# Reading a minibinder interface against an HPt domain protein

The target, an HPt domain-containing protein from unclassified Oxalobacteraceae (possibly one domain of it): MSEHSYCAIDPHFLLQTAGDDLELFRELSAMFVTLAGPVHARLELAMQNGDSKATHFESHSLKGSTSLVGARGLSALLGEIEAHARRERNDLILPCLPELNRLFALVLDEVNFSLEHFDGQSGAGEMPDTPQ

The starting binder, 80 residues long: MKKEKEEQKEAQRILRKYVRMFKKAIEEEDDEEIQKALDSFQEKIAKLKSAPNPPTRRLAAFLRMQYDYLRYALRERRRQ

Predicted complex (target, then binder):
């Protein structure tokens, strides 16, 4: 049983949330691609500026969307950033930025890949001959 | 089993409705119509956040992302 074509997201999780509707799945995925970038950019700026209040707000906001697409690793990191921001620990926030940026890029790449290749079949990252 | 299936249908219905509403609102030129969409999002988010189960609360988070985007976009247009 092969099925581990997605490492950063869980497209089956999102499909289940969409009620097994592939068209809705694709619409939700496309909205993530459109909406998450601006939030990530504001979060990065807030982290760089030592703005704990904005960091808390933007990390909480982004975590909502990354949780929807099943990005468990990125969601966990955003939770850590959020906790550091609540404690005003900017010394712990800024070191998270390289990994945040790396994981966000991976998540975005995999969501885009899923828009072209995910058809609801278990674990496959390959283009199906006939979509369902 | 019947209850769980009805909850899934309701979640899908909510997602469809608000995806459609969002897509329409991002193309809207009339600020009053965008504000009506924002009000609808805000009301629904409040109801979903009071729900006892995690899947429903995740729907609130997703709708909030759309709401924040629309609110930001409307605010920027009013500044012009």
């Amino acid at each position: 049983m092969s099925e581990h074509s997605y490492c950063a997201i869980d497209p089956h999780f999102l499909l289940q949330t969409a009620g097994d509707d592939l068209e809705l799945f694709r619409e939700l995925s496309a909205m993530f691609v459109t909406l998450a970038g601006p939030v990530h950019a504001r979060l990065e700026l807030a982290m760089q500026n030592g703005d704990s209040k904005a960091t808390h707000f933007e990390s909480h906001s982004l975590k909502g969307s990354t949780s929807l697409v099943g990005a468990r690793g990125l969601s966990a990191l955003l939770g850590e950033i959020e906790a550091h921001a609540r404690r005003e620990r900017n010394d712990l926030i800024l070191p998270c930025l390289p990994e945040l940026n790396r994981l966000f890029a991976l998540v975005l790449d995999e969501v885009n890949f899923s828009l072209e290749h995910f058809d609801g079949q278990s674990g496959a990252g390959e283009m199906p001959d006939t979509p369902q | 089993m019947k209850k769980e299936k009805e909850e899934q249908k309701e979640a899908q219905r909510i997602l469809r409705k608000y995806v459609r509403m969002f897509k329409k609102a991002i193309e809207e030129e009339d600020d009053e119509e965008i504000q009506k969409a924002l009000d609808s999002f805000q009301e629904k988010i409040a109801k979903l956040k009071s729900a006892p189960n995690p899947p429903t609360r995740r729907l609130a988070a997703f709708l909030r992302m759309q709401y924040d985007y629309l609110r930001y976009a409307l605010r920027e247009r009013r500044r012009q």

The site is mostly helical. The target's L14, L24, L28, M31, F32, L35 and L68 offer nonpolar surface, with D21, E27, R42, E58, S61 and S65 among the polar groups around them. The binder meets it with helices 1 and 3. Initially, binder L15, V19, F22, F62, M65, Q66 and Y69 supply most of the packing, while R16 and K23 form salt bridges with target D21 and E27.

Nothing here was measured: every structure and every effect on binding is a model's prediction. Each variant is compared with the parent sequence, the best design up to that point. Numbered positions always belong to the binder.

## 1. Positions 41 and 61

With F to L at position 41 and A to E at position 61, the variant is inferior by the score, and the starting sequence stays. Position 41, in helix 2, makes no steady target contact either way. The alanine in helix 3 grazes target G64, whereas the glutamate finds no lasting partner. Binder L15 and M65 lose packing on target T17 and L35, which may outweigh a new hydrogen bond from binder R58 to target T17.

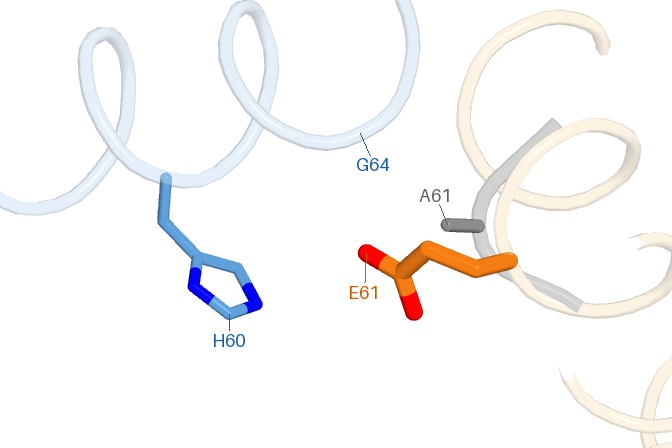
A to E at position 61 near target H60 and G64, with the old side chain gray, the new one orange and target residues blue. In every panel, a dashed line is a polar contact in that particular model; the text counts only contacts that most of the models share.

## 2. Positions 16 and 58

R to H at position 16 and R to T at position 58 leave the prediction about level, and neither is kept. Histidine trades the salt bridge with target D21 for packing on target L24. Threonine gives up target F13 and only brushes target G64, S67 and L68. Neither arginine seems indispensable.

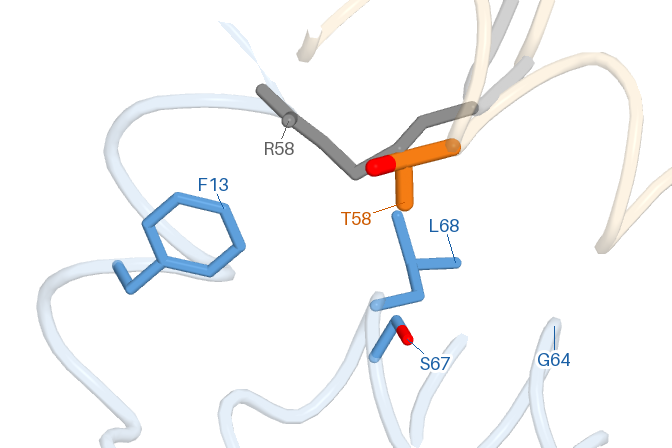
R to T at position 58, with target F13, G64, S67 and L68.

## 3. Positions 22 and 68

Combining F to Y at position 22 with D to H at position 68 comes out far behind in the prediction, so the parent sequence stands. The phenylalanine lies against target M31 and L35, and the aspartate just reaches target F57 and S61. The variant cannot be placed reliably, leaving no new contacts to explain the loss.

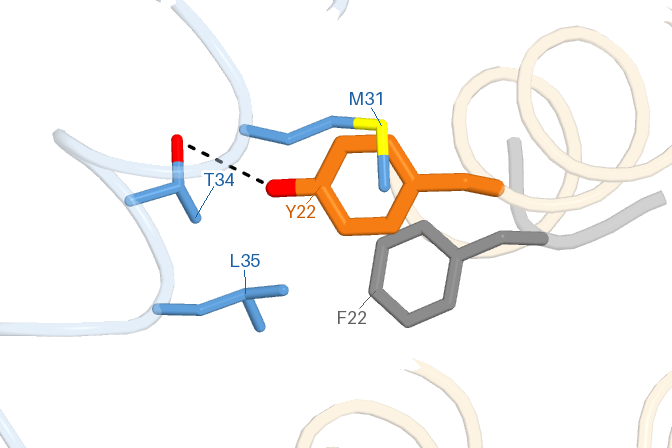
F to Y at position 22, with target M31, T34 and L35.

## 4. Positions 22 and 69

F to Y at position 22, now with Y to W at position 69, scores about the same as the parent sequence and is not adopted. The pose shifts, and binder Y22 retains target L35 but not M31. The tryptophan leaves target L35 for R42, E58 and S61, hydrogen-bonding to E58, while binder R16 loses its salt bridge. Gains and losses appear to cancel. Tyrosine at position 22 can evidently be tolerated.

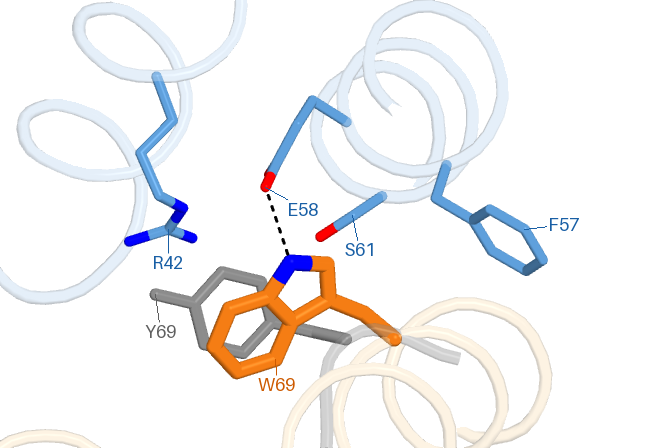
Y to W at position 69, with target R42, F57, E58 and S61 and the old binder laid onto the new pose.

## 5. Positions 16 and 59

The modelled interaction gets much weaker with R to N at position 16 and L to E at position 59; both are discarded. No dependable pose emerges. Asparagine cannot form a salt bridge with target D21, but variant 2 loses that bridge harmlessly. Placing a charge where leucine skims target T17 is another possible cost.

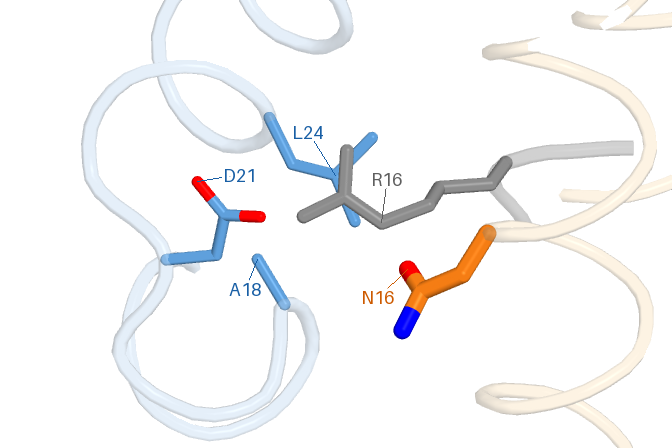
R to N at position 16, with target A18, D21 and L24.

## 6. Positions 12, 61 and 62

Q to R at position 12, A to E at position 61 and F to W at position 62 together come out ahead in the prediction, forming the new parent sequence. Tryptophan preserves the packing on target L28, M31 and L68 and adds a hydrogen bond to target S65. Its indole suits a nonpolar patch with a polar edge, offering both a broad ring and an NH donor.

The arginine drops glutamine's hydrogen bond to target D21 and only skims target G19, and the glutamate again has no steady partner. Tryptophan is thus the likeliest contributor, though it is not tested alone.

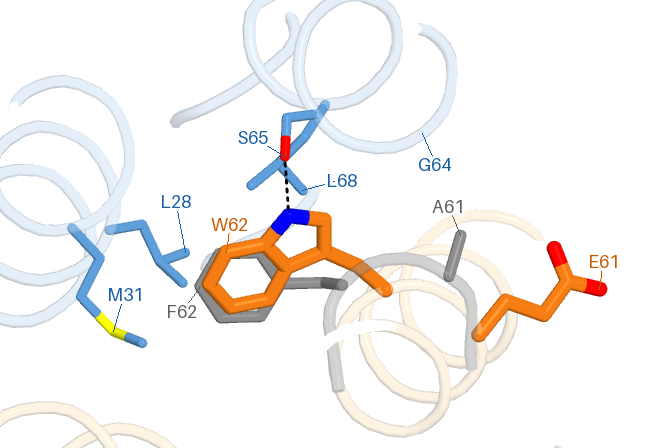
F to W at position 62 and A to E at position 61, with target L28, M31, G64, S65 and L68.

## 7. Positions 19 and 72

V to I at position 19 plus Y to Q at position 72 is inferior by the score and is set aside. Valine packs on target L24 and L28, and the larger isoleucine on target L28 and M31. Glutamine reaches target F57, where tyrosine has no steady contact. These changes do not explain the decline.

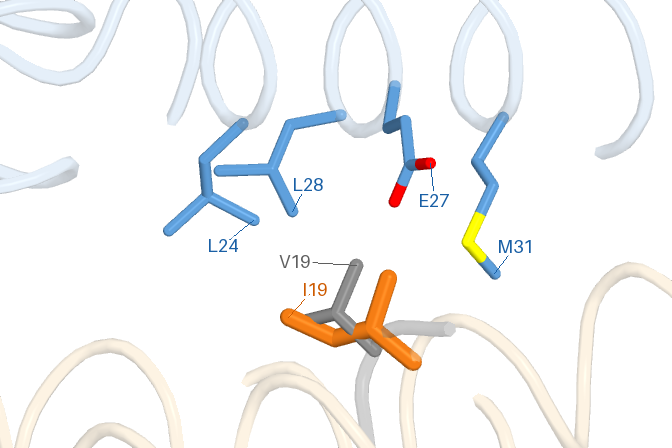
V to I at position 19, with target L24, E27, L28 and M31.

## 8. Positions 20, 65 and 69

R to K at position 20, M to Y at position 65 and Y to T at position 69 weaken the modelled interaction, so none is kept. Arginine's salt bridges with target E23 and E27 vanish, a plausible cost of lysine's shorter reach. Tyrosine meets target H60 and G64 just as methionine does. Position 69 exchanges a slight contact with target R42 for slight ones with target F57 and S61.

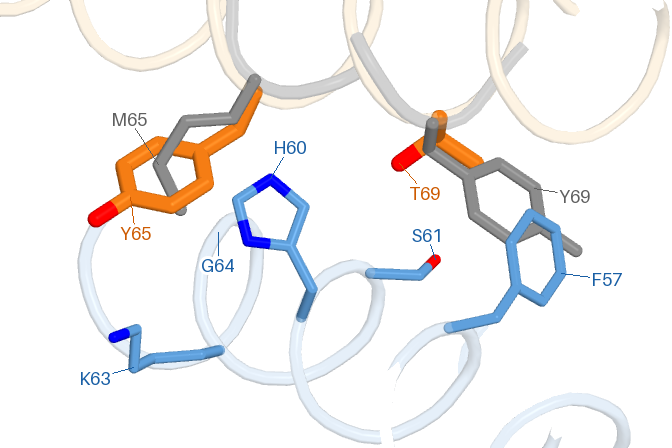
M to Y at position 65 and Y to T at position 69, with target F57, H60, S61, K63 and G64 and the old binder laid onto the new pose.

## 9. Positions 26, 66 and 69

With I to F at position 26, Q to E at position 66 and Y to F at position 69, the variant falls far behind in the prediction and is dropped. Its placement is too uncertain to read. In the parent sequence, binder I26 and Q66 both rest on target L35, so a bulky ring might crowd that spot, and a carboxylate there might be costly to bury.

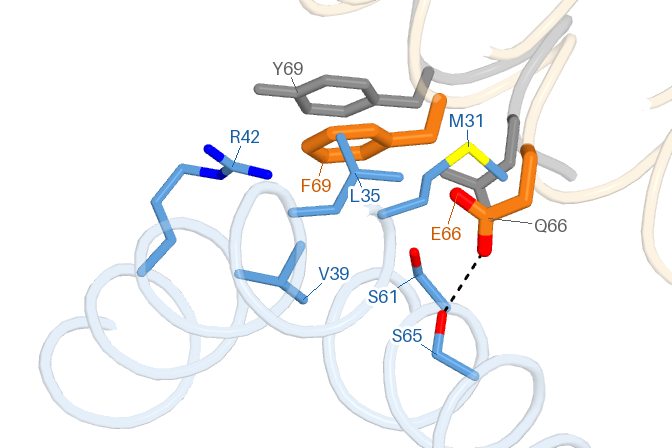
Y to F at position 69 and Q to E at position 66, with target M31, L35, V39, R42, S61 and S65.

## 10. Positions 58 and 69

R to N at position 58 with Y to F at position 69 is inferior by the score, leaving the parent sequence unchanged. Arginine packs on target F13 and hydrogen-bonds to target T17, but the shorter asparagine hardly reaches either. Phenylalanine, like tyrosine, is only in slight contact with target R42. The clearer loss is at position 58, although the effects cannot be separated.

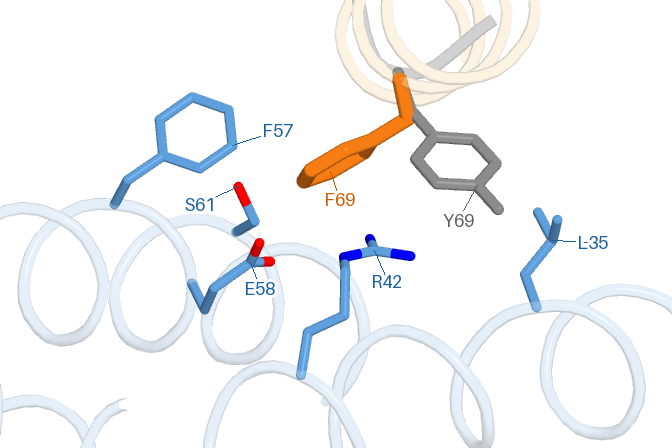
Y to F at position 69, with target L35, R42, F57, E58 and S61.

## 11. Positions 16 and 66

R to K at position 16 and Q to M at position 66 make the modelled interaction much stronger, and both enter the parent sequence. Lysine keeps the salt bridge to target D21 and the packing on target L24, losing the bridge to target E23. At position 66, contact moves from target L35 to M31, and a flexible nonpolar side chain plausibly suits this surface better than an amide.

The pose also shifts, bringing binder R12 onto target A18 and L24 and binder L15 onto target L28. The gain may therefore reflect the whole new fit.

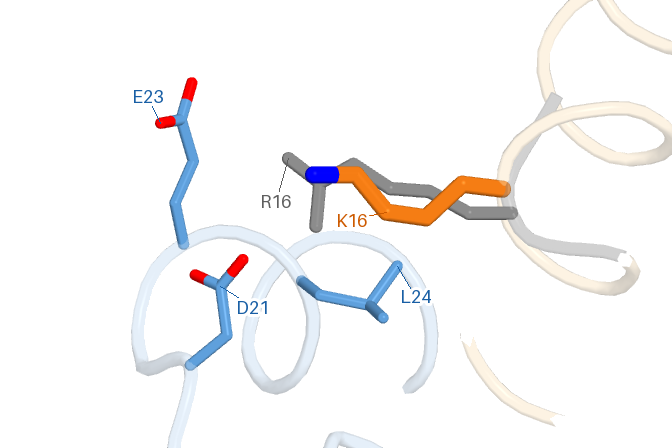
R to K at position 16, with target D21, E23 and L24.

## 12. Positions 22, 58 and 69

F to M at position 22, R to S at position 58 and Y to R at position 69 are together far inferior by the score; none survives. In a shifted pose, methionine gives up target L35 and merely grazes M31, while serine loses the hydrogen bond to target T17 and firm packing on F13 and L68. The new arginine retains target L35 but approaches target R42, where like charges probably repel.

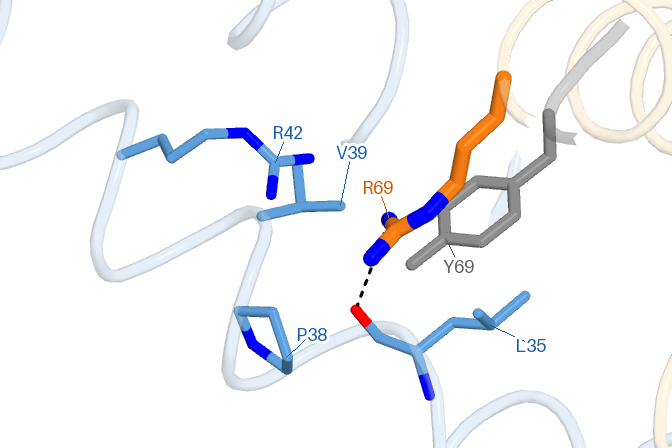
Y to R at position 69, with target L35, P38, V39 and R42 and the old binder laid onto the new pose.

## 13. Positions 15, 65 and 72

The prediction puts L to R at position 15, M to G at position 65 and Y to W at position 72 far behind, and the parent sequence holds. Position 15 loses target L28, and glycine, which also tends to destabilize helices, loses target F32, L35 and S65. In a different pose, tryptophan moves from target R42 to a patch including L35, V39 and S61. Its extensive contacts apparently cannot make up for the lost packing.

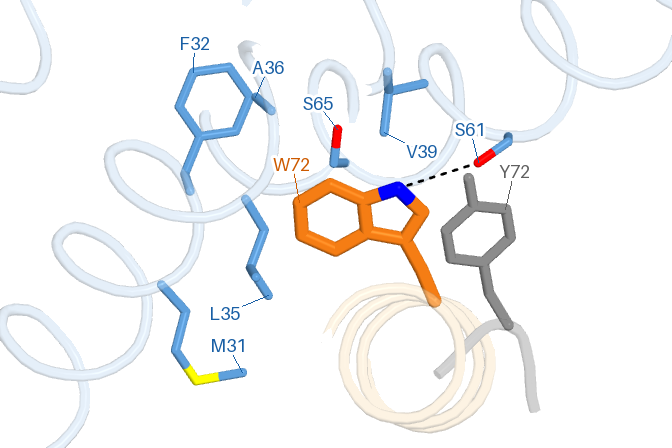
Y to W at position 72, with target M31, F32, L35, A36, V39, S61 and S65 and the old binder laid onto the new pose.

## 14. Positions 19 and 58

V to I at position 19 with R to I at position 58 is superior by the score and becomes the parent sequence. Position 19 keeps target M31 and releases E27. Position 58 loses its hydrogen bond and now only brushes target T17 and L68, and binder K16 loses its salt bridge.

The gains lie elsewhere: binder W62 extends onto target F32 and L35, and binder E61 hydrogen-bonds to the backbone of target S65. Helix 3 may simply sit better. Isoleucine at position 19 also appears in variant 7, so any benefit from it seems to depend on context.

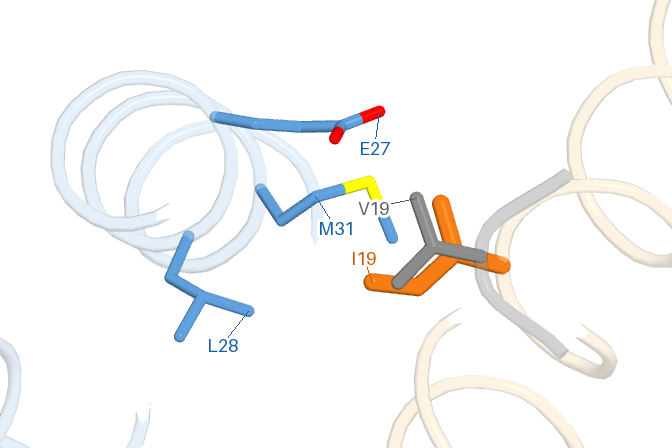
V to I at position 19, with target E27, L28 and M31.

## 15. Positions 64 and 66

After R to Y at position 64 and M to K at position 66, the modelled interaction is much weaker, and both replacements are rejected. No trustworthy pose is found. The replacements remove arginine's hydrogen bonds to target S61 and put a charge where methionine covers target M31 and L35. As in variant 9, a charge at position 66 may be hard to bury.

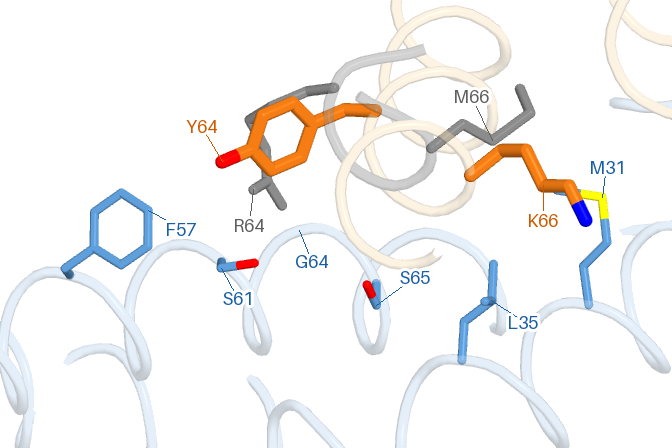
M to K at position 66 and R to Y at position 64, with target M31, L35, F57, S61, G64 and S65.

## 16. Positions 57 and 72

R to Q at position 57 and Y to Q at position 72 leave the score essentially unchanged, and the parent sequence is retained. Position 57 has no steady contact in either form. Glutamine at position 72 still lies against target R42 but lacks tyrosine's hydrogen bond to target E58, suggesting that this bond contributes little.

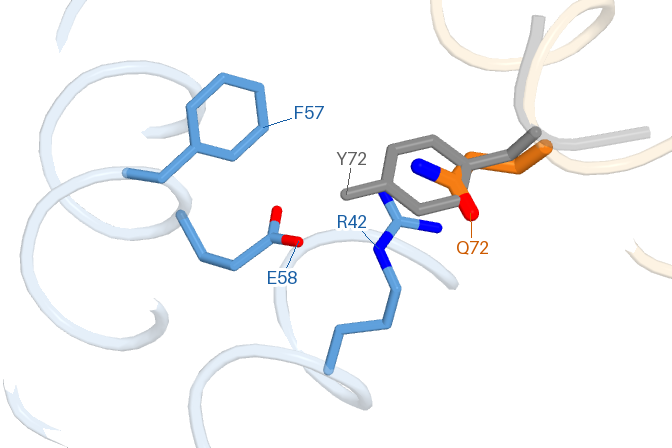
Y to Q at position 72, with target R42, F57 and E58.

## 17. Positions 1, 3 and 62

M to S at position 1, K to E at position 3 and W to F at position 62 come out far behind in the prediction and are not carried forward. The first two positions have no steady target contact. Phenylalanine keeps target L14, L28 and L68 but loses M31, F32 and L35. The smaller ring is the probable cause, consistent with variant 6.

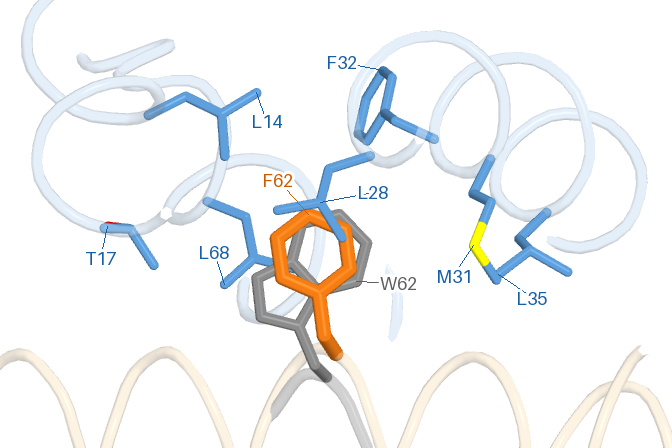
W to F at position 62, with target L14, T17, L28, M31, F32, L35 and L68.

## 18. Positions 58 and 61

I to V at position 58 and E to D at position 61 give a much weaker modelled interaction, so the parent sequence remains. Valine packs on target T17. Aspartate keeps target L68 but loses G64 and the backbone hydrogen bond to S65. Binder W62 also slips off target F32 and L35, suggesting that slightly shorter neighbours can unsettle the central packing.

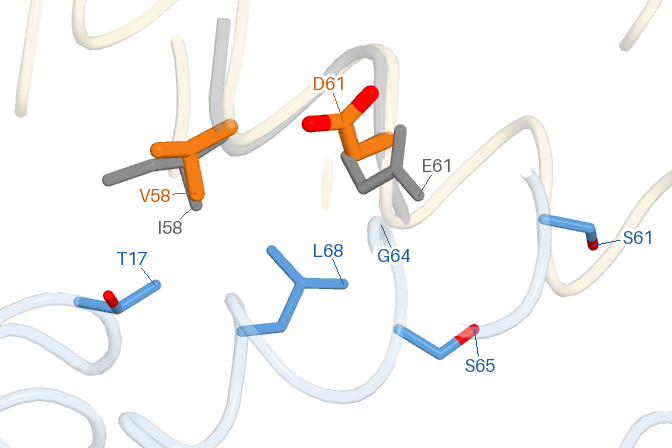
E to D at position 61 and I to V at position 58, with target T17, S61, G64, S65 and L68.

## 19. Positions 62, 64 and 72

W to Y at position 62, R to K at position 64 and Y to Q at position 72 are far inferior by the score and are discarded. Tyrosine retains only target L28 and L68, lysine loses the hydrogen bonds to target S61, and glutamine hydrogen-bonds to target R42. Since variant 16 tolerates that glutamine, positions 62 and 64 are the likelier causes.

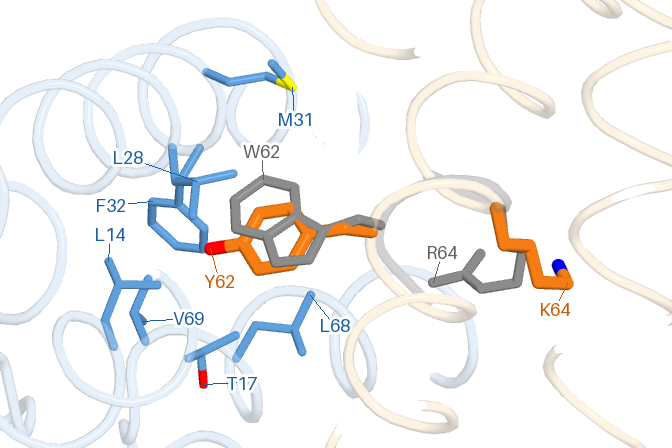
W to Y at position 62 and R to K at position 64, with target L14, T17, L28, M31, F32, L68 and V69.

## The resulting design

Variant 14 is the best overall, far ahead of the start in the prediction and with a confidently modelled interface. It carries the replacements of variants 6, 11 and 14.

Its sequence: MKKEKEEQKEARRILKKYIRMFKKAIEEEDDEEIQKALDSFQEKIAKLKSAPNPPTRILAEWLRMMYDYLRYALRERRRQ

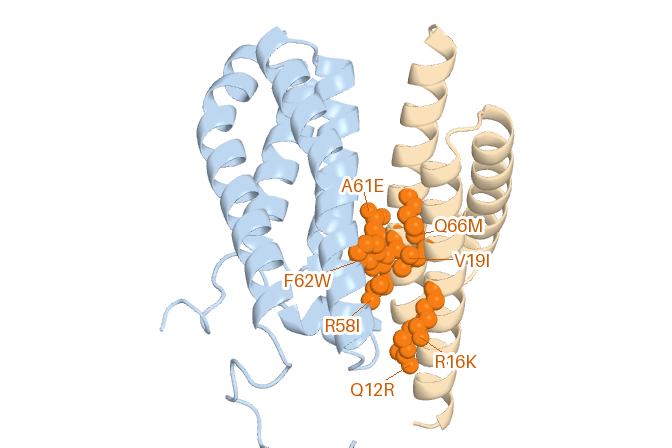
The whole final complex, with the target pale blue, the binder pale orange and side chains that differ from the start as orange spheres.

## What this target wants from a binder

The predictions favor broad nonpolar coverage centred on tryptophan at position 62, which spans target L14, L28, M31, F32, L35 and L68. Around it, methionines at positions 65 and 66 and binder L15, I19, F22 and Y69 extend the packing across target L28, M31 and L35.

At the rim, they favor long polar side chains: binder E61 reaching the backbone of target S65, R64 bonding to target S61, and K23 pairing with target E27. Binder R12 and K16 pack on target L24, while a salt bridge to target D21 and tyrosine at position 72 appear optional.

The predictions disfavor smaller rings at position 62, charges at positions 15 and 66, a positive charge near target R42, glycine at position 65 and shortening the isoleucine and glutamate at positions 58 and 61 together. Because every variant combines replacements, each preference for a single position remains an inference.